Tuning a nanobody against a pyridoxamine 5'-phosphate oxidase family protein

The target, from Actinomycetota, possibly a single domain: MLDPQIRDLAQAKNFAALTVIPASGHPMTHVMWVDADDEHILINTDIDRAKAKAMDADPRVTVAIWDAENPYRYAEVRGRVVSSVAGQEAADHINKLAGKYVGGPYTFGPTDSRVLYRIEPIRQRMM

The starting nanobody: QVQLQESGGGLVQAGGSLRLSCTTSGRTFSILIVSWFRQAPGEEREFVGAINWDDGRTYYADSVKGRFTISRDNAKNTFYLQMNSLKTEDTAVYYCAALTGRRPSPPSLRMYWGQGTQVTVSS

Modelled complex:
């Protein structure tokens, strides 16, 4: 179950660092948009991106989220990908994220290759 | 840094047309998306439409789809919002905005805003 303080941090307009394990075994970290529901950290990316391929092959991830207004307030979630969905649900979600971060729908490109990953927290810390 | 200036606002009768211009200057090579937003008195700013700089794809809010068109002048740092079949509910201050930065680096993304131009649609 996701800690409510961490859920709130992810739902606010903050960036996250997502760490995944690609086939090489060397961890890869990208700073990106983030979301959450009551149970999971939510990550949306294009199916063709290296982070998506890594998560499809190895579900182990770490997500760090910091408060944009107070960077001393941050969370670390050691997690596991438990689902990945494509299609309209992923498209709707990236449009929701765009609303949060840029004030309108997602306009960087088409949304038909987006994937929504749900990450179950295994270990979580709020600092 | 990018600067934006809107022009072309004014008073128009319902059913009429108006074309807004947005002129960009400064580090315009970094522009990824140009968007139009509007804000009526006492309301939150709302998305109207956008054009992706790279592929030219346009996006519109449902409330204006089919009536408004965004275009770009290839020879100038200017792009337009053509507004047709105007309704009284289109009355607002219209803003252009530029999202700049470097994909796929979200922290590099910056939004720059123009000062706004008033559009008033009379019945």
């Amino acid at each position: 179950m996701l800690d409510p303080q961490i859920r709130d941090l992810a739902q606010a307009k903050n960036f996250a660092a997502l760490t995944v394990i690609p086939a090489s075994g060397h961890p890869m970290t990208h700073v990106m948009w983030v979301d959450a529901d009551d149970e999971h950290i939510l990550i949306n990316t294009d199916i063709d991106r290296a982070k998506a391929k890594a998560m499809d092959a190895d579900p182990r991830v770490t997500v760090a989220i910091w408060d944009a207004e107070n960077p001393y307030r941050y969370a670390e979630v050691r997690g596991r990908v438990v689902s990945s969905v494509a299609g309209q649900e992923a498209a709707d979600h990236i449009n929701k994220l765009a609303g949060k971060y840029v004030g309108g729908p997602y306009t960087f490109g088409p949304t038909d290759s987006r994937v929504l990953y749900r990450i179950e927290p295994i270990r979580q810390r709020m600092m | 840094q990018v600067q934006l200036q809107e022009s072309g606002g004014g008073l128009v009768q319902a059913g009429g047309s108006l074309r807004l211009s947005c002129t960009t200057s400064g580090r315009t090579f970094s522009i990824l998306i140009v968007s139009w937003f509007r804000q009526a008195p006492g309301e939150e700013r709302e998305f109207v439409g956008a054009i992706n700089w790279d592929d030219g794809r346009t996006y519109y809010a449902d409330s204006v789809k089919g009536r408004f068109t965004i275009s770009r002048d290839n020879a100038k740092n200017t792009f337009y919002l053509q507004m047709n079949s105007l309704k009284t509910e289109d009355t607002a201050v219209y803003y252009c905005a530029a999202l700049t930065g470097r994909r796929p680096s979200p922290p590099s993304l910056r939004m720059y805003w123009g000062q706004g131009t008033q559009v008033t649609v009379s019945s």

The site centers on a target loop running from Gly103 to Pro110. Target Phe108 is surrounded by binder Leu32, Ile33, Leu99, Arg103 and Leu109, while binder Asn52 hydrogen-bonds to the loop's backbone. Pro106 and Pro107, in the binder's CDR3 loop, cover a hydrophobic patch of target Phe15, Val31, Met32 and Trp33.

Numbering is sequential along each chain, and residues are the binder's unless marked as the target's. Nothing here is measured; all structures and outcomes are predictions.

Q: Is predicted binding preserved, improved, or reduced following L99I?

A: Improved, and this becomes the current lead. Like leucine, Ile99 touches target Val102 and Phe108, although Met111 loses contact with that valine. Branching nearer the backbone may fit better, but the contacts alone don't explain the gain.

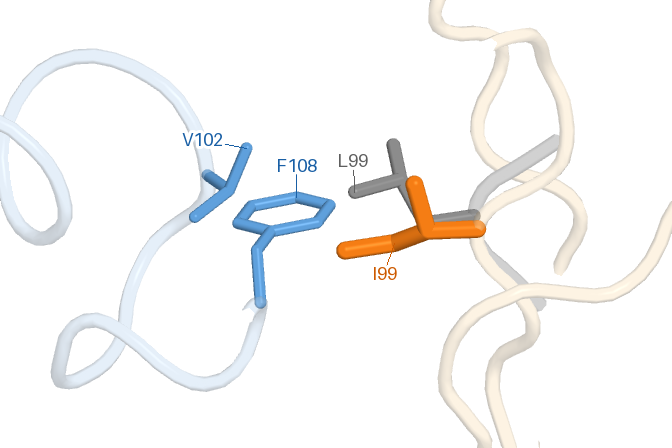
L99I beside target Val102 and Phe108, with the old side chain gray, the new one orange and target residues blue. Throughout, dashed lines are the polar contacts of just the one model drawn; only those that persist from model to model count as bonds in the text.

Q: Is the I33N, R103E variant predicted to hold the target more tightly?

A: Seemingly not; its grip loosens. In CDR1, Asn33 trades nonpolar contact with target Thr107 and Phe108 for a hydrogen bond to the threonine. Glu103 gives up arginine's contact with target Phe108, while Ala50 meets target Thr107. Uncovering the aromatic ring is the likely cost.

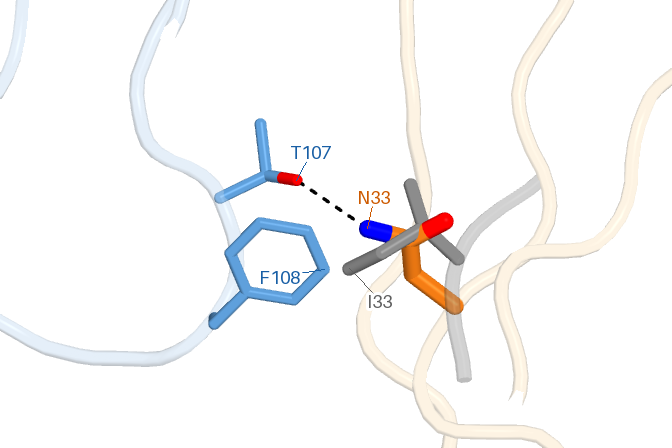
I33N beside target Thr107 and Phe108.

Q: I33Y, P104Q and M111Q: keep or toss, binding-wise?

A: Toss; predicted binding worsens sharply, and the variant cannot be reliably placed. Pro104 and Met111 only graze target Arg49 and Val102, respectively, in the lead, whereas Ile33 sits against the central loop. Tyrosine may be too bulky there, though no swap is isolated.

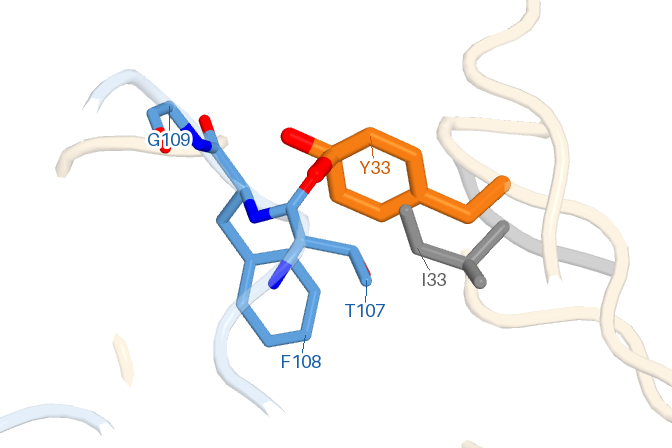
I33Y beside target Thr107, Phe108 and Gly109.

Q: Is modelled binding preserved, improved, or reduced following L32F, Y59R and R103K?

A: Greatly reduced. In the lead, Leu32 and Arg103 flank target Phe108, and CDR2's Tyr59 rests against target Thr107. Reshaping all three may spoil the fit, but the variant's structure is too uncertain to tell.

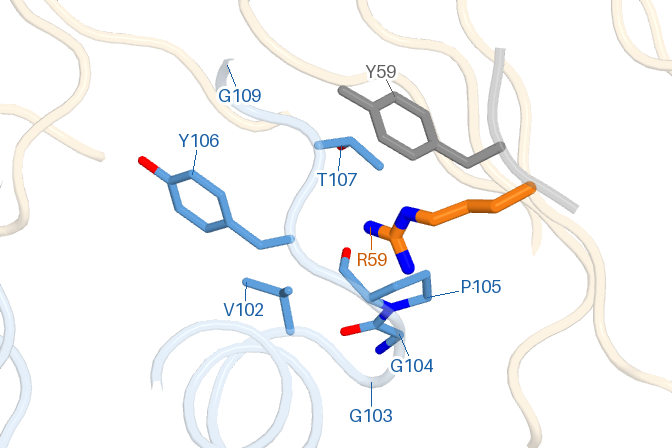
Y59R beside the target stretch from Val102 to Thr107, plus Gly109.

Q: Is the W53V, R103I, P104D variant expected to grip more tightly?

A: Seemingly yes, and it becomes the current lead. Ile103 keeps arginine's contact with target Phe108, and a compact, uncharged side chain plausibly suits that ring better. Asp104, like the proline before it, only brushes target Arg49, and neither residue at 53 makes lasting contact. Pro106 also gains contact with target Phe15 relative to the previous lead. The swaps share the credit.

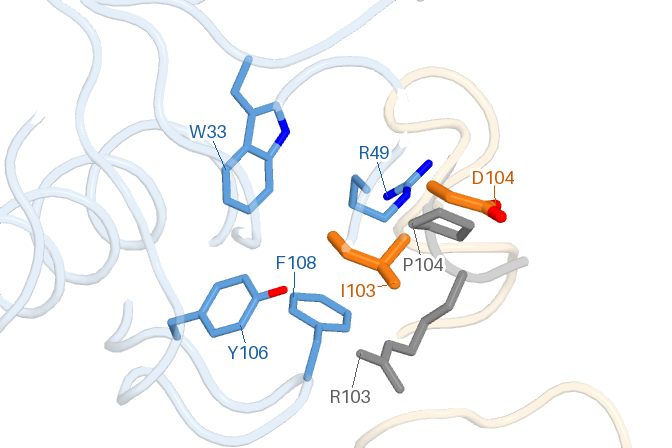
R103I and P104D beside target Trp33, Arg49, Tyr106 and Phe108.

Q: I33A: keep or toss?

A: Toss; predicted binding is far worse. Alanine scarcely reaches target Thr107 and Phe108, both of which isoleucine covers. Target Phe108 also loses its backbone hydrogen bond from Asn52 and its contact with Leu109, suggesting that Ile33 steadies the loop for other binder residues.

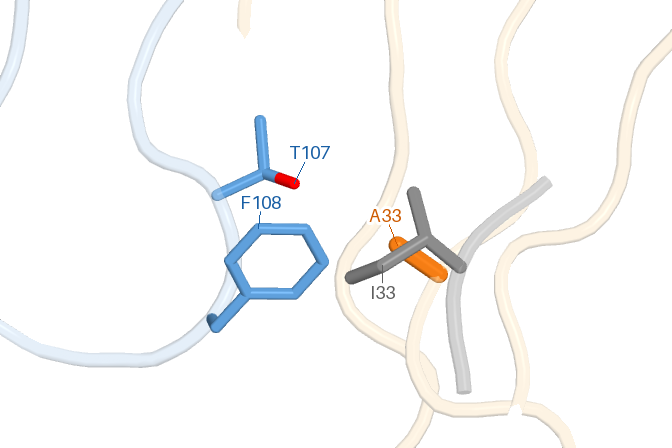
I33A beside target Thr107 and Phe108.

Q: Do I99L and I103V preserve, improve, or reduce predicted binding?

A: They reduce it. Leu99 still meets target Val102 and Phe108, and the shorter Val103 still reaches that ring, but Leu32 loses touch with it. Both swaps stay hydrophobic, so exact shape appears to matter.

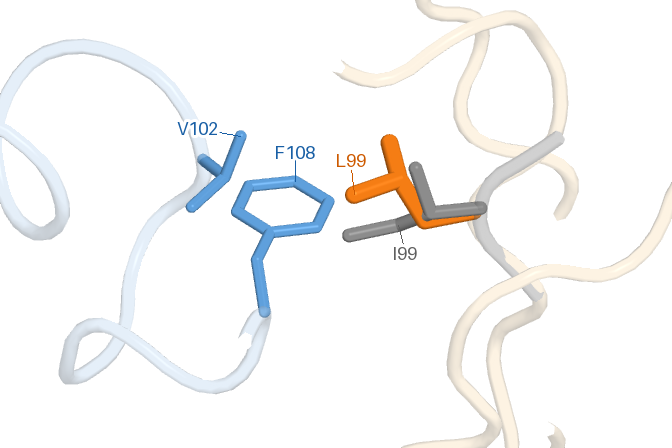
I99L beside target Val102 and Phe108.

Q: Does I99V give a tighter modelled hold?

A: Seemingly not; the hold weakens. One carbon shorter, valine keeps target Phe108 but loses target Val102, and Leu109 slips off the ring. New contacts, Ala50 with target Thr107 and Arg57 with target Pro110, apparently don't compensate. Position 99 seems to need reach as well as branching.

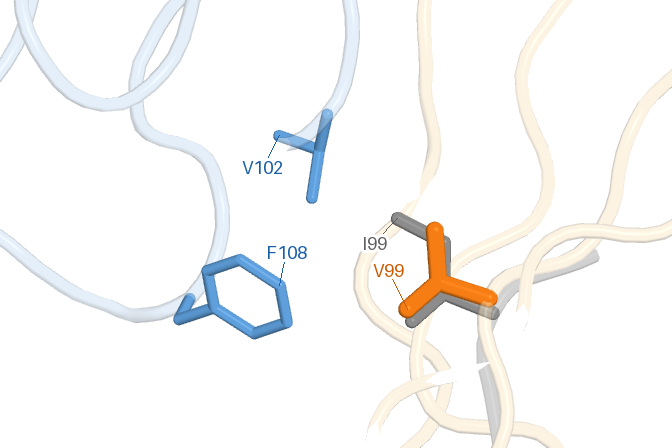
I99V beside target Val102 and Phe108.

Q: I33S, Y59Q and P106F: keep or toss, binding-wise?

A: Toss; computed binding falls steeply. Ser33 touches and hydrogen-bonds to target Thr107, which Ala50 also meets, but target Phe108 loses both position 33 and its bond to Asn52. Gln59 only skims the loop that tyrosine leans against. Where Pro106 nestles against target Phe15, Met32 and Trp33, phenylalanine merely grazes target Val31 and Met32, perhaps because it is too large to settle in.

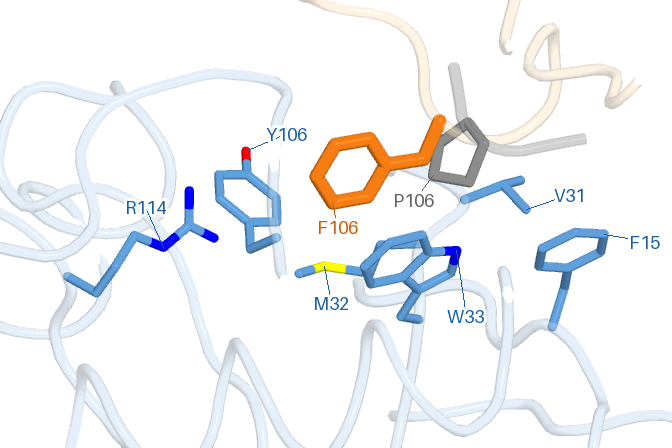
P106F beside target Phe15, Val31, Met32 and Trp33.

Q: Is predicted binding preserved, improved, or reduced following R57L and I103M?

A: Roughly preserved, so the current lead stays. Leu57 drops arginine's faint contact with target Pro110, while flexible Met103 keeps target Phe108 and adds target Trp33. These changes may be minor, or may cancel.

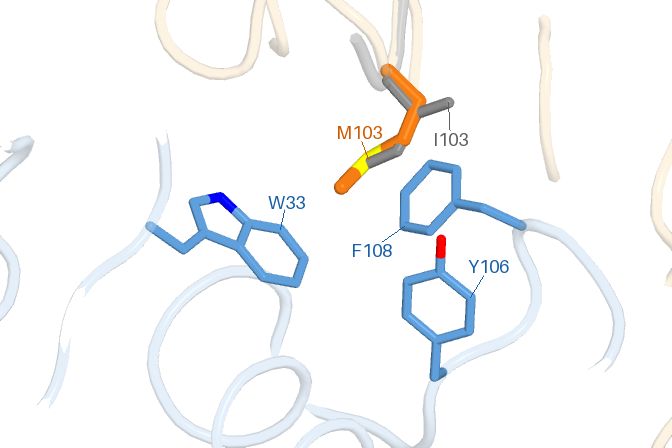
I103M beside target Trp33, Tyr106 and Phe108.

Q: Is the R57Y, I103H variant predicted to hold on more tightly?

A: Seemingly not; its grip loosens greatly. Tyr57 loses the light touch on target Pro110, as leucine does in the previous round. His103 still meets target Phe108, so the contacts don't explain the drop. A rigid, polar ring may suit this spot poorly, though tyrosine could share the blame.

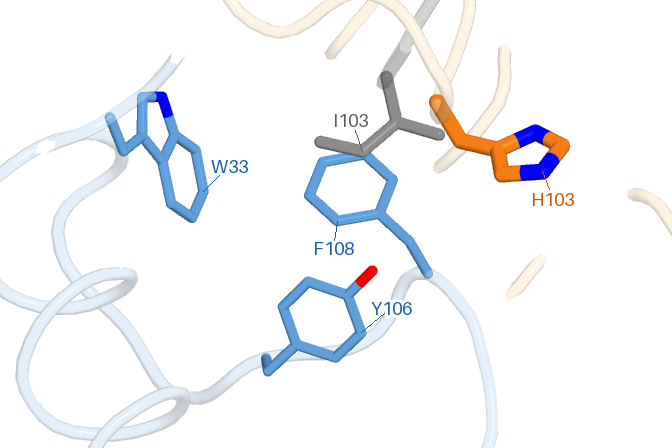
I103H beside target Trp33, Tyr106 and Phe108.

Q: V53W and I103R: keep or toss?

A: Toss; predicted binding worsens. Position 53 still has no steady partner. Arg103 touches target Phe108 and adds a hydrogen bond to its backbone, and Ala50 gains target Thr107, but Leu32 loses target Phe108 and framework Phe47 loses target Gly104. Since Asp104 remains, this reversal suggests that Val53, Ile103 or both help in their own right.

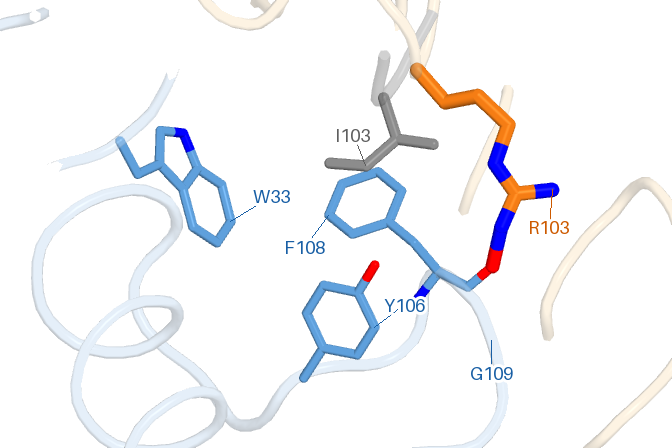
I103R beside target Trp33, Tyr106, Phe108 and Gly109.

Q: Is computed binding preserved, improved, or reduced following R102D and R110K?

A: Improved, making this the current lead. Neither CDR3 position holds a steady target contact before or after, yet Asp104 now forms a salt bridge with target Arg49. The effect looks indirect: a less positive CDR3 may approach that arginine more easily.

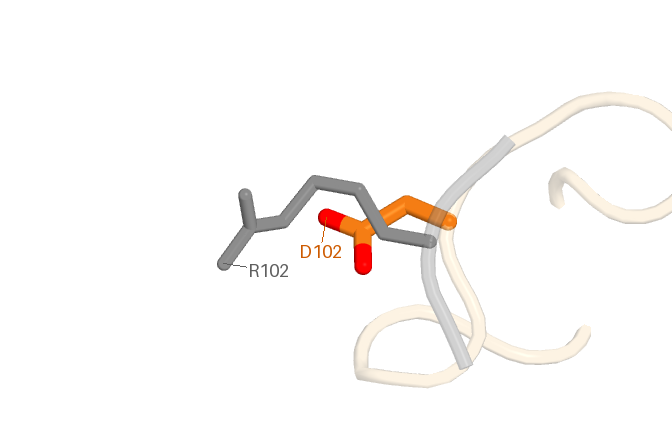
R102D, with no target residue near enough to draw.

Q: Is the N52L, L109P variant expected to grip more tightly?

A: Seemingly not; its grip is far looser, and no trustworthy arrangement emerges. Leucine's side chain cannot make Asn52's hydrogen bonds to the backbone of target Thr107 and Phe108. Proline replaces a leucine lying against target Phe108 and may also bend CDR3. Either could be responsible.

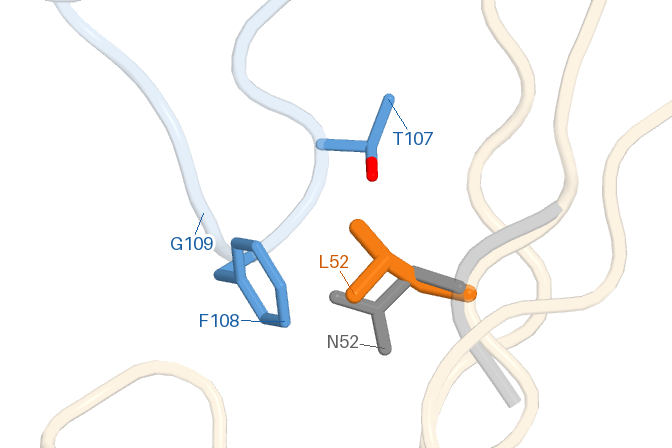
N52L, laid onto the earlier design's pose, beside target Thr107, Phe108 and Gly109.

Q: L32I and L109G: keep or toss, binding-wise?

A: Toss; predicted binding is much worse, and the variant's placement is uncertain. Both leucines border target Phe108 in the lead. Isoleucine reshapes one wall of that pocket, while glycine removes another and adds flexibility, probably leaving the ring poorly enclosed.

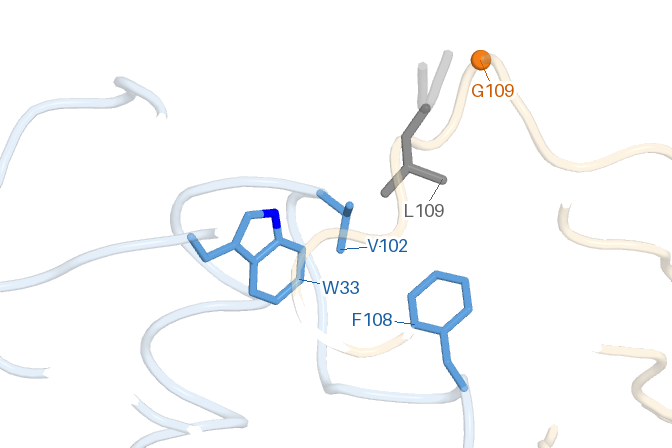
L109G beside target Trp33, Val102 and Phe108.

The best design carries W53V, L99I, R102D, R103I, P104D and R110K. It is predicted to bind far better than the start, with a confidently modelled interface.

Its sequence: QVQLQESGGGLVQAGGSLRLSCTTSGRTFSILIVSWFRQAPGEEREFVGAINVDDGRTYYADSVKGRFTISRDNAKNTFYLQMNSLKTEDTAVYYCAAITGDIDSPPSLKMYWGQGTQVTVSS

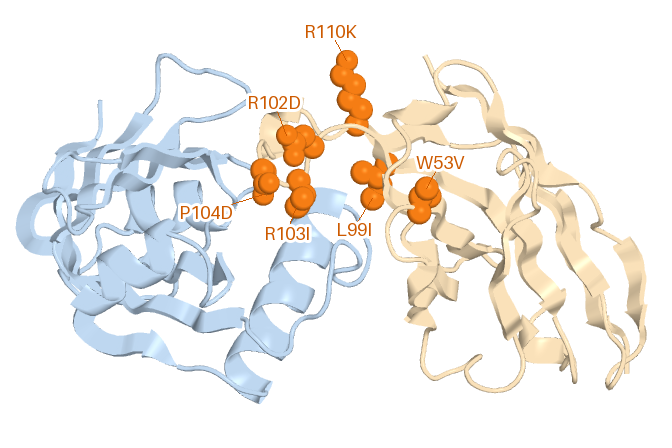
The final complex, target pale blue and binder pale orange, with side chains that differ from the start as orange spheres.

Above all, the predictions favor a snug aliphatic pocket around target Phe108, built from Leu32, Ile33, Ile99, Ile103 and Leu109. Single swaps give the clearest evidence: isoleucine beats alanine at 33, and beats both leucine and valine at 99, where it also reaches target Val102. Methionine appears tolerable at 103.

Around that pocket, the favored design keeps Asn52 bonded to the target backbone, Tyr59 against target Thr107, Phe37 and Phe47 along target Gly103 to Pro105, and compact prolines at 106 and 107 on the hydrophobic patch. An acidic Asp104 pairs with target Arg49. The predictions argue against shrinking the pocket's side chains or making them polar and, more tentatively because the swaps come bundled, against large aromatics at 33 or 106 and against giving up Asn52's hydrogen bonds.